# Lecture notes: nanobody variants against a PqqD family protein

Target, a PqqD family protein from Bacteria: MTTGTKIYEGGRGLGGAQVTVDGQPLDPRFDVRTFSPMGFEWTYEGDAPRQLALALLCDHLGDPARALALTEDFMRRVVAELDNAWMLTSEEIEAALPR
Starting nanobody, the first baseline, numbered like the target in simple sequence order: QVQLVESGGGLVQPGGSLRLSCAASGFNSSDYLMYWVRQAPGKGPEWLSHMNRKTGSIKYTDSVKGRFTISRDNAKNTLYLQMNSLKPDDTAVYYCVARKFLDVRRKYWGQGTQVTVSS

Predicted starting complex, target first:
């Protein structure tokens, strides 16, 4: 079995919105760009959802420049459509990228 | 239409084992993700384990890693969760969840099966 698949999860707990990758807090990557200093949101289009899209793409791709270029489209097609408690696989992120 | 039916729950002593089953119907299995989630009293849903339908890759949440094993019988369209070394903290309703690949909004849930770990 490969171990290359990552599991991304988001939910709302006592401390507010929480997002993890394989059980660890997802880095918002403010070092790459700060769309929302307050962190992540989803279920709608906006700057906090853009921050989540950037963070997911940075972690998946390992290429911040490419992640930035894809952020707006990924935010609209994936992040804005997420449910309040969600799970995404790394294969799903890859499949959502443009060819 | 998608239907999921869980079975195999029950009352078990700490250290015991149970095998959960999720019989699925109504979808093209190559297009759907299936995974296990549990919900303990007073808590939100906790994802437990997933098997990638294309590659067979398996992931577990840390709290069950090494104790739970996911498997699938493609001929029966059935997903299994073997639970060993059960602890009182594993007490929850266990659900099988299915959704189409990339369709993060339309999730189908089974009815749930209760697992109670108590001496």

Every structure and every binding outcome below is a computed prediction from a modelled interface, not a laboratory measurement.

Variant 1. In terms of binding, p.Arg53Val together with p.Phe101Val is predicted to be a step backward from the baseline, which stays as it was. Arg53, in the binder's CDR2, has no steady contact with the target to lose. Phe101, in CDR3, lies against Glu91, Glu92 and Ala95 on a target helix. The model does not settle on a dependable placement for either valine, so the new contacts cannot be read. Valine is smaller than phenylalanine and may cover less of that helix, but the pair does not show which mutation matters.

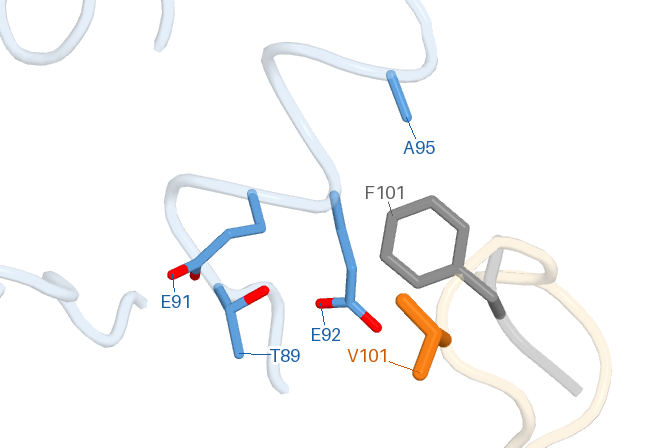
Close-up of p.Phe101Val, with the old side chain in gray, the new one in orange and target residues Thr89, Glu91, Glu92 and Ala95 in blue. The close-ups each come from a single predicted structure, whose polar contacts are dashed; the text follows the consensus of the predictions, so the two can differ.

Variant 2. As long as p.Leu33Tyr and p.Leu102Val are included, the binder is predicted to underperform the baseline by a wide margin, so neither is kept. Leu33, in CDR1, only grazes target residues Thr89 and Glu92. Leu102, in CDR3, does more: its backbone hydrogen-bonds to target Glu92, and its side chain rests on Glu92 and Ala95. With both changes the modelled pose is unreliable. One mutation adds bulk and the other removes it, so either could plausibly disturb the fit, and the two effects cannot be separated here.

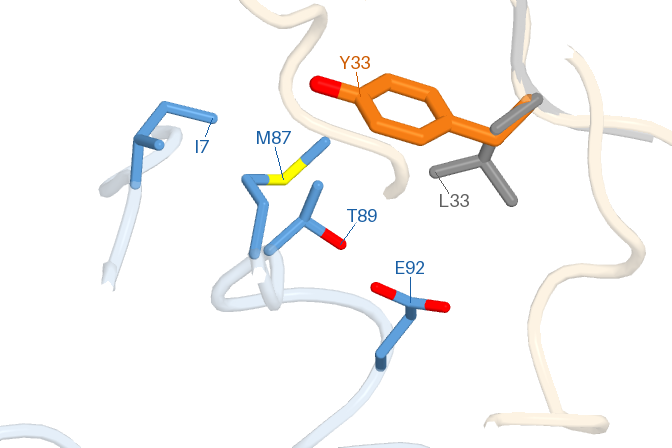
Close-up of p.Leu33Tyr, laid onto the earlier design's pose, with target residues Ile7, Met87, Thr89 and Glu92.

Variant 3. Here's my read on p.Phe101Tyr: probably a loss in predicted affinity, and the baseline is unchanged. This is position 101 in CDR3 again, now altered alone. The baseline phenylalanine sits against target residues Glu91, Glu92 and Ala95. Tyrosine keeps the aromatic ring and adds a hydroxyl group, yet the model gives it no trustworthy position. The extra polar group may fit poorly where the plain ring was accommodated, though without clear contacts this remains a guess.

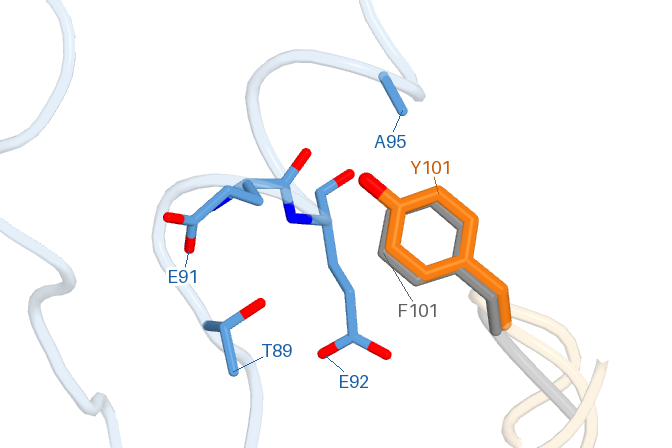
Close-up of p.Phe101Tyr, with target residues Thr89, Glu91, Glu92 and Ala95.

Variant 4. In terms of binding, p.Asn52Phe is predicted to be neither a gain nor a loss relative to the baseline, and it is not carried forward. Asn52, in CDR2, hydrogen-bonds to target Glu91. Phenylalanine gives up that bond but spreads over target residues Thr5, Lys6, Ile7, Thr89 and Glu91. Nearby, the binder's His50 now touches Thr89 and its Lys54 touches Glu91. A likely reading is that the wider nonpolar contact roughly pays for the lost hydrogen bond.

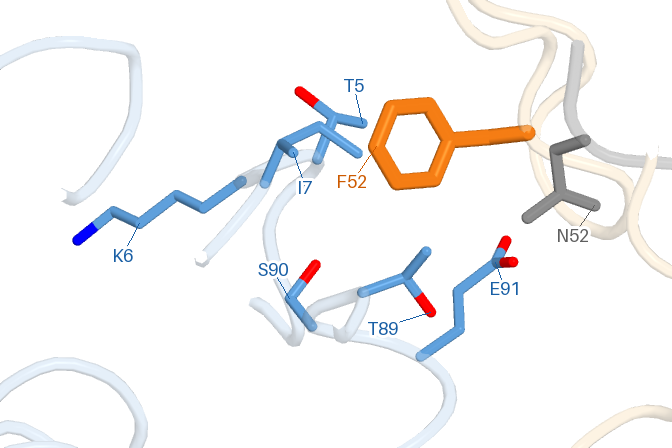
Close-up of p.Asn52Phe, with target residues Thr5, Lys6, Ile7, Thr89, Ser90 and Glu91.

Variant 5. As long as p.His50Tyr and p.Asn52Ser are included, the binder is predicted to outbind the baseline, and this pair becomes the new baseline. Both positions are in CDR2. His50 made only faint contact with target residues Ile7 and Thr89; Tyr50 rests on Thr5, Ile7 and Thr89 and hydrogen-bonds to Glu91. Ser52 keeps the hydrogen bond to Glu91 that Asn52 had. Elsewhere, the binder's Lys59 gains contact with Thr5 and its Leu102 with Ala96. Tyrosine's larger ring and its hydroxyl group suit this mixed surface, which may explain the gain, although the mutations were not tested apart.

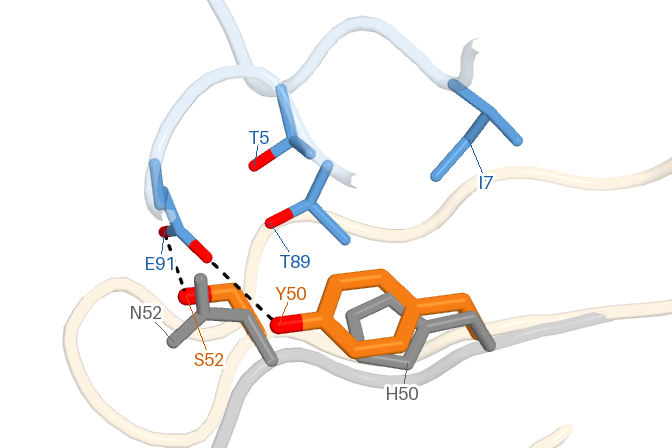
Close-up of p.His50Tyr and p.Asn52Ser, with target residues Thr5, Ile7, Thr89 and Glu91.

Variant 6. Here's my read on p.Leu33Ile with p.Tyr50His: probably a loss in predicted affinity, so the baseline stands. In CDR1, Ile33 touches target Glu92 just as Leu33 did. In CDR2, the return to histidine keeps contact with target residues Ile7 and Thr89 but loses Thr5 and the hydrogen bond to Glu91. The binder's Lys59 also loses its hydrogen bond to the backbone of Thr5, while gaining contact with Asp22. The visible losses lie mostly around position 50, which hints that tyrosine is useful there, but the pairing leaves some doubt.

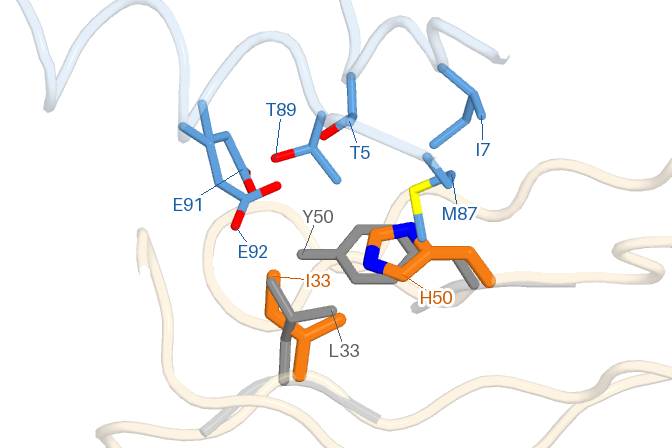
Close-up of p.Tyr50His and p.Leu33Ile, with target residues Thr5, Ile7, Met87, Thr89, Glu91 and Glu92.

Variant 7. In terms of binding, p.Tyr50His together with p.Arg105Leu is predicted to be a large step backward from the baseline, which is retained. Tyr50 supplies the CDR2 contacts with Thr5, Ile7, Thr89 and Glu91 described above. Arg105, in CDR3, lies along target Glu81 and forms a salt bridge with it. Neither replacement has a reliable modelled position. Leucine cannot carry the positive charge that pairs with Glu81, a plausible contributor to the loss, but its share cannot be separated from that of histidine.

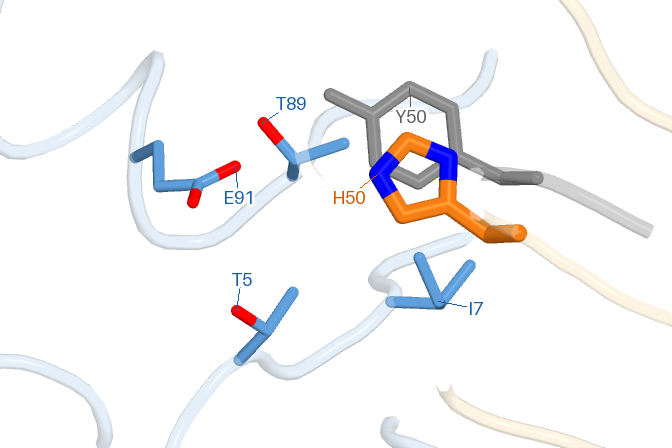
Close-up of p.Tyr50His, with target residues Thr5, Ile7, Thr89 and Glu91.

Variant 8. As long as p.Arg99Lys and p.Phe101Ser are included, the binder is predicted to fall far behind the baseline, and both are dropped. Arg99, in CDR3, forms a salt bridge with target Glu92 and hydrogen-bonds to the backbone of Met87. Phe101 covers Glu91, Glu92 and Ala95. The model finds no dependable pose for the new pair. Lysine keeps the positive charge, while serine gives up nearly all of phenylalanine's bulk; the lost bulk may matter, but the combination cannot prove it.

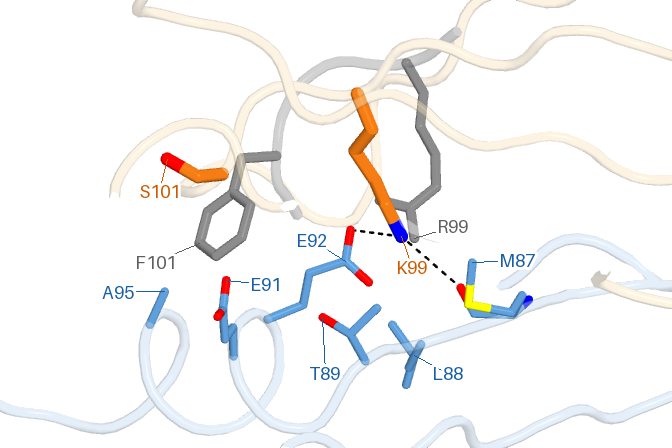
Close-up of p.Arg99Lys and p.Phe101Ser, with target residues Met87, Leu88, Thr89, Glu91, Glu92 and Ala95.

Variant 9. Here's my read on p.Tyr50Gln: probably a loss in predicted affinity, and Tyr50 stays in the baseline. This tests the CDR2 position alone. Tyrosine touches target residues Thr5, Ile7 and Thr89 and hydrogen-bonds to Glu91; glutamine keeps only the contact with Ile7. Other binder residues lose ground too: Trp47 with Met87, Lys59 with Thr5, and Leu102 with Ala96. Glutamine is polar but has no aromatic ring, so it probably cannot replace the broad face that tyrosine offers.

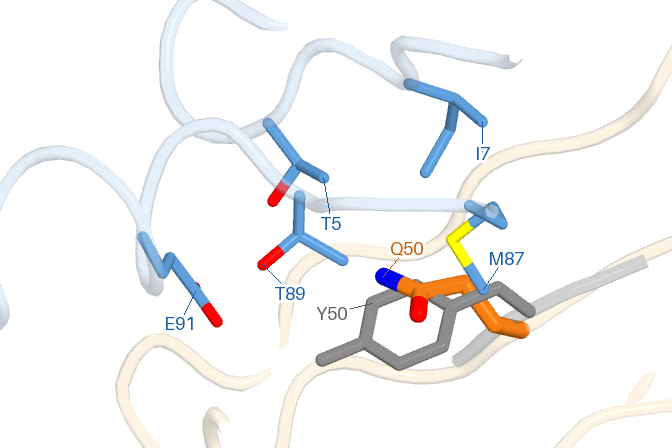
Close-up of p.Tyr50Gln, with target residues Thr5, Ile7, Met87, Thr89 and Glu91.

Variant 10. In terms of binding, p.Val104Phe is predicted to be an improvement over the baseline, and it is carried forward. Val104, in CDR3, rests on target residues Leu82 and Leu88. Phenylalanine keeps both and adds Val78 and Glu92, while the binder's Leu33 loses its contact with Glu92. The larger nonpolar ring probably fills more of the greasy patch formed by Val78, Leu82 and Leu88.

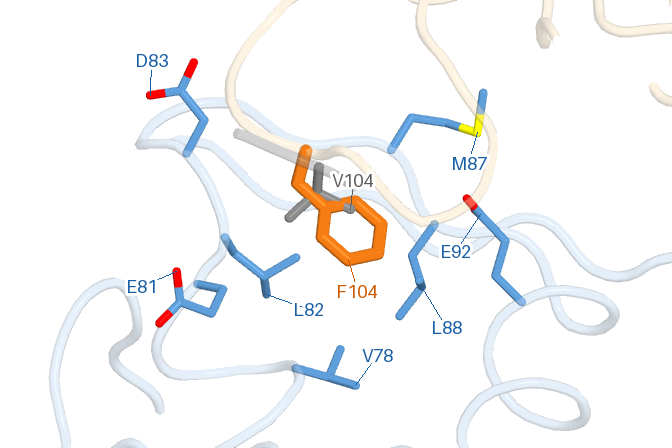
Close-up of p.Val104Phe, with target residues Val78, Glu81, Leu82, Asp83, Met87, Leu88 and Glu92.

Variant 11. As long as p.Phe101Val is included, the binder is predicted to outbind the baseline, so valine at 101 joins it. This CDR3 mutation appeared in variant 1, but there it came with p.Arg53Val and in an earlier background. Here Val101 touches only target Glu92, giving up Glu91 and Ala95, while the binder's Leu33 regains Glu92. Fewer contacts at the mutated position do not explain a gain. One possibility is that a smaller side chain eases crowding now that Phe104 is nearby in sequence.

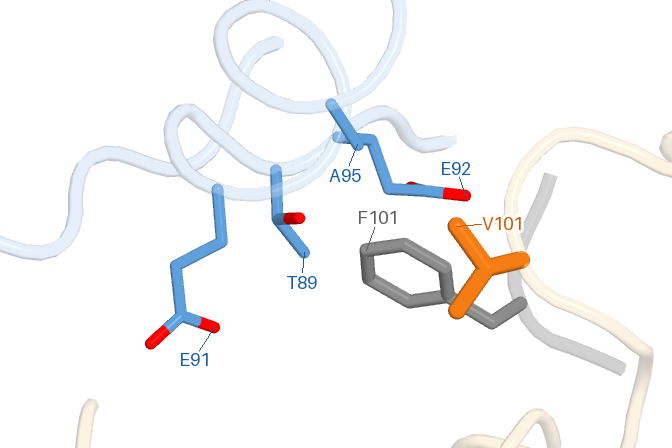
Close-up of p.Phe101Val, with target residues Thr89, Glu91, Glu92 and Ala95.

Variant 12. Here's my read on p.Thr55Ser with p.Leu102Ile: probably a large loss in predicted affinity, and neither is kept. Thr55, in CDR2, hydrogen-bonds to target Glu91. Leu102, in CDR3, touches Glu92, Ala95 and Ala96, and its backbone hydrogen-bonds to Glu92. Both mutations look conservative, yet the model no longer yields a trustworthy pose. Isoleucine's different shape may not suit the spot leucine fills, but the contacts cannot settle the matter or divide the blame.

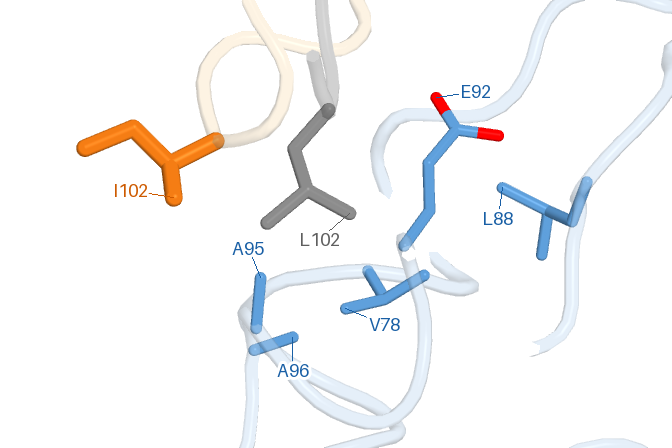
Close-up of p.Leu102Ile, with target residues Val78, Leu88, Glu92, Ala95 and Ala96.

Variant 13. In terms of binding, p.Ser57Gln is predicted to be neither a gain nor a loss relative to the baseline, which does not change. Ser57, in CDR2, hydrogen-bonds to target Thr5. The longer glutamine reaches Gly4 as well as Thr5 and hydrogen-bonds to the backbone of Thr5. The binder's Arg105 also gains hydrogen bonds to the backbone of Ala80 and Glu81. These additions look favorable, so the contacts do not explain why the prediction fails to improve.

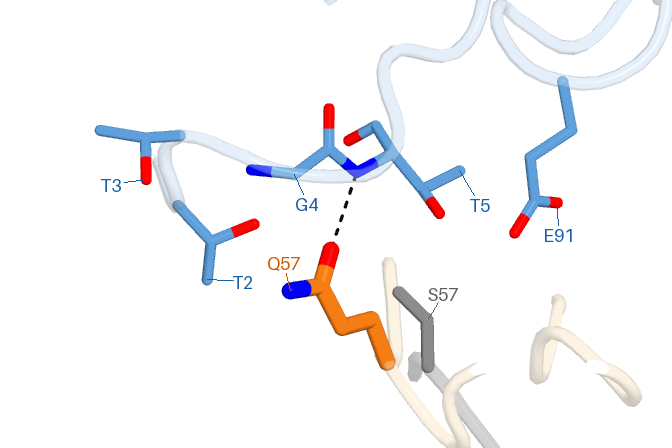
Close-up of p.Ser57Gln, with target residues Thr2, Thr3, Gly4, Thr5 and Glu91.

Variant 14. As long as p.Ser57Gln and p.Ile58Thr are included, the binder is predicted to outbind the baseline, and the pair is carried forward. Gln57 again touches target residues Gly4 and Thr5, now hydrogen-bonding to Thr5 itself as well as to its backbone. Position 58, also in CDR2, has no steady target contact before or after the change, and the binder's Thr55 loses its hydrogen bond to Glu91. Because Gln57 alone made no difference, Thr58 appears to help in its company, but the contacts do not show how.

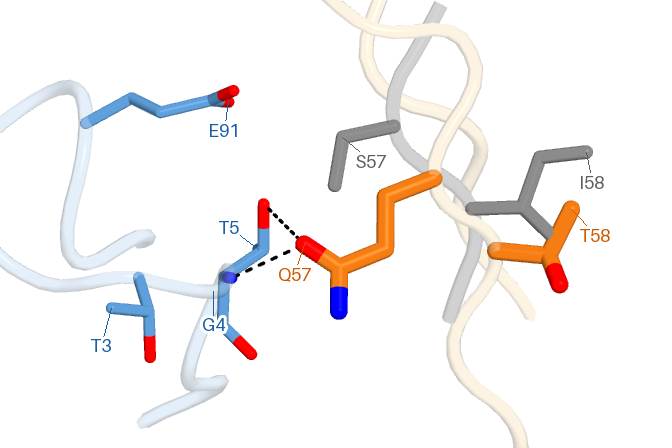
Close-up of p.Ser57Gln and p.Ile58Thr, with target residues Thr3, Gly4, Thr5 and Glu91.

Variant 15. Here's my read on p.Phe104Tyr: probably a large loss in predicted affinity, so Phe104 remains. In CDR3, Tyr104 touches the same target residues as phenylalanine: Val78, Leu82 and Leu88. The losses appear elsewhere in the binder: Trp47 leaves Met87, Gln57 loses its hydrogen bond to Thr5 itself, and Leu102 no longer rests on Glu92. The added hydroxyl group may sit uneasily against a nonpolar patch, pushing the binder slightly out of place.

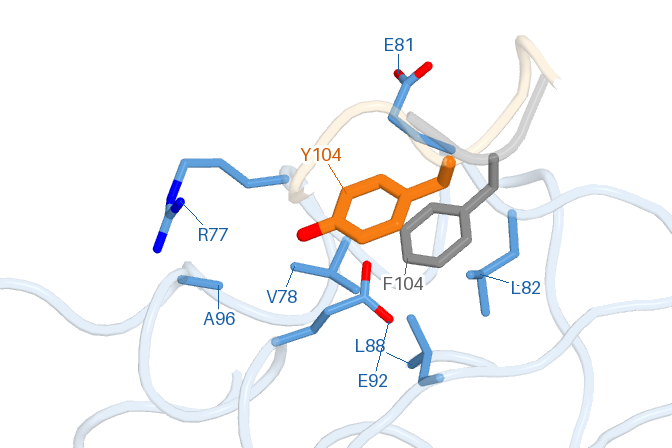
Close-up of p.Phe104Tyr, with target residues Arg77, Val78, Glu81, Leu82, Leu88, Glu92 and Ala96.

Variant 16. In terms of binding, p.Leu102Asp together with p.Phe104Leu is predicted to be a large step backward from the baseline, which is kept. Both positions are in CDR3. Leu102 lies against target residues Glu92, Ala95 and Ala96, and Phe104 against Val78, Leu82 and Leu88. No reliable pose emerges for the replacements. Aspartate would bring negative charge close to Glu92, where repulsion is likely, but the smaller Leu104 could also contribute.

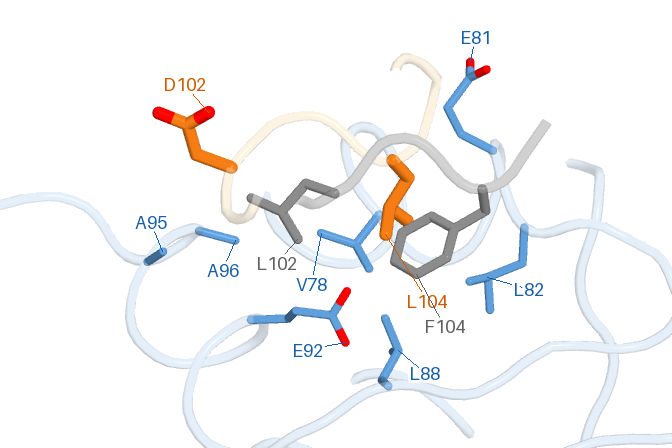
Close-up of p.Phe104Leu and p.Leu102Asp, with target residues Val78, Glu81, Leu82, Leu88, Glu92, Ala95 and Ala96.

Variant 17. As long as p.Phe104Lys is included, the binder is predicted to underperform the baseline by a wide margin, and the mutation is rejected. Phe104 covers target residues Val78, Leu82 and Leu88 from CDR3. Lysine has no dependable modelled placement. Its charged end is a poor match for a nonpolar patch, which probably outweighs any attraction to acidic residues nearby.

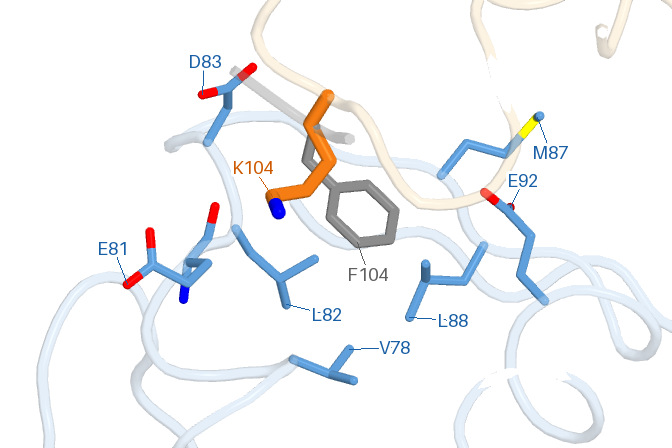
Close-up of p.Phe104Lys, with target residues Val78, Glu81, Leu82, Asp83, Met87, Leu88 and Glu92.

The overall best is the baseline set by variant 14, predicted to bind far better than the starting nanobody. It carries p.His50Tyr, p.Asn52Ser, p.Ser57Gln, p.Ile58Thr, p.Phe101Val and p.Val104Phe: QVQLVESGGGLVQPGGSLRLSCAASGFNSSDYLMYWVRQAPGKGPEWLSYMSRKTGQTKYTDSVKGRFTISRDNAKNTLYLQMNSLKPDDTAVYYCVARKVLDFRRKYWGQGTQVTVSS

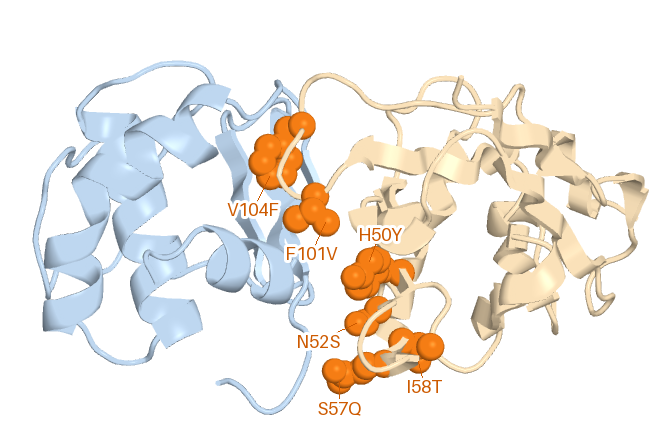
The whole final complex, with the target in pale blue, the binder in pale orange and the side chains that differ from the start as orange spheres.

What this target wants from a binder. The predictions favor a nonpolar aromatic side chain at position 104, set against target residues Val78, Leu82 and Leu88. Phenylalanine beat valine there, while tyrosine and lysine each cost a great deal on their own. Position 50 favors tyrosine, which combines a broad ring with a hydrogen bond to Glu91; glutamine alone was worse, and histidine fared badly in both pairings.

Leucine at 102 is worth keeping beside Glu92, Ala95 and Ala96. Valine, isoleucine and aspartate all accompanied large losses, though never alone. Position 101 depends on its surroundings: valine helped once Tyr50, Ser52 and Phe104 were present, whereas tyrosine was worse in the starting design.

The target's acidic residues favor basic partners: Arg99 for Glu92, Arg105 for Glu81, Lys59 for Asp22 and Lys107 for Asp83. The last two were never varied, and the first two were changed only in pairs, so their importance is inferred. At 57 and 58, glutamine and threonine are favored together; glutamine alone was neutral. Position 52 is more tolerant, since phenylalanine matched asparagine and serine served well beside Tyr50.

What to avoid, on these predictions, is polarity or charge at 104, the loss of the tyrosine ring at 50, and, more tentatively, negative charge near Glu92.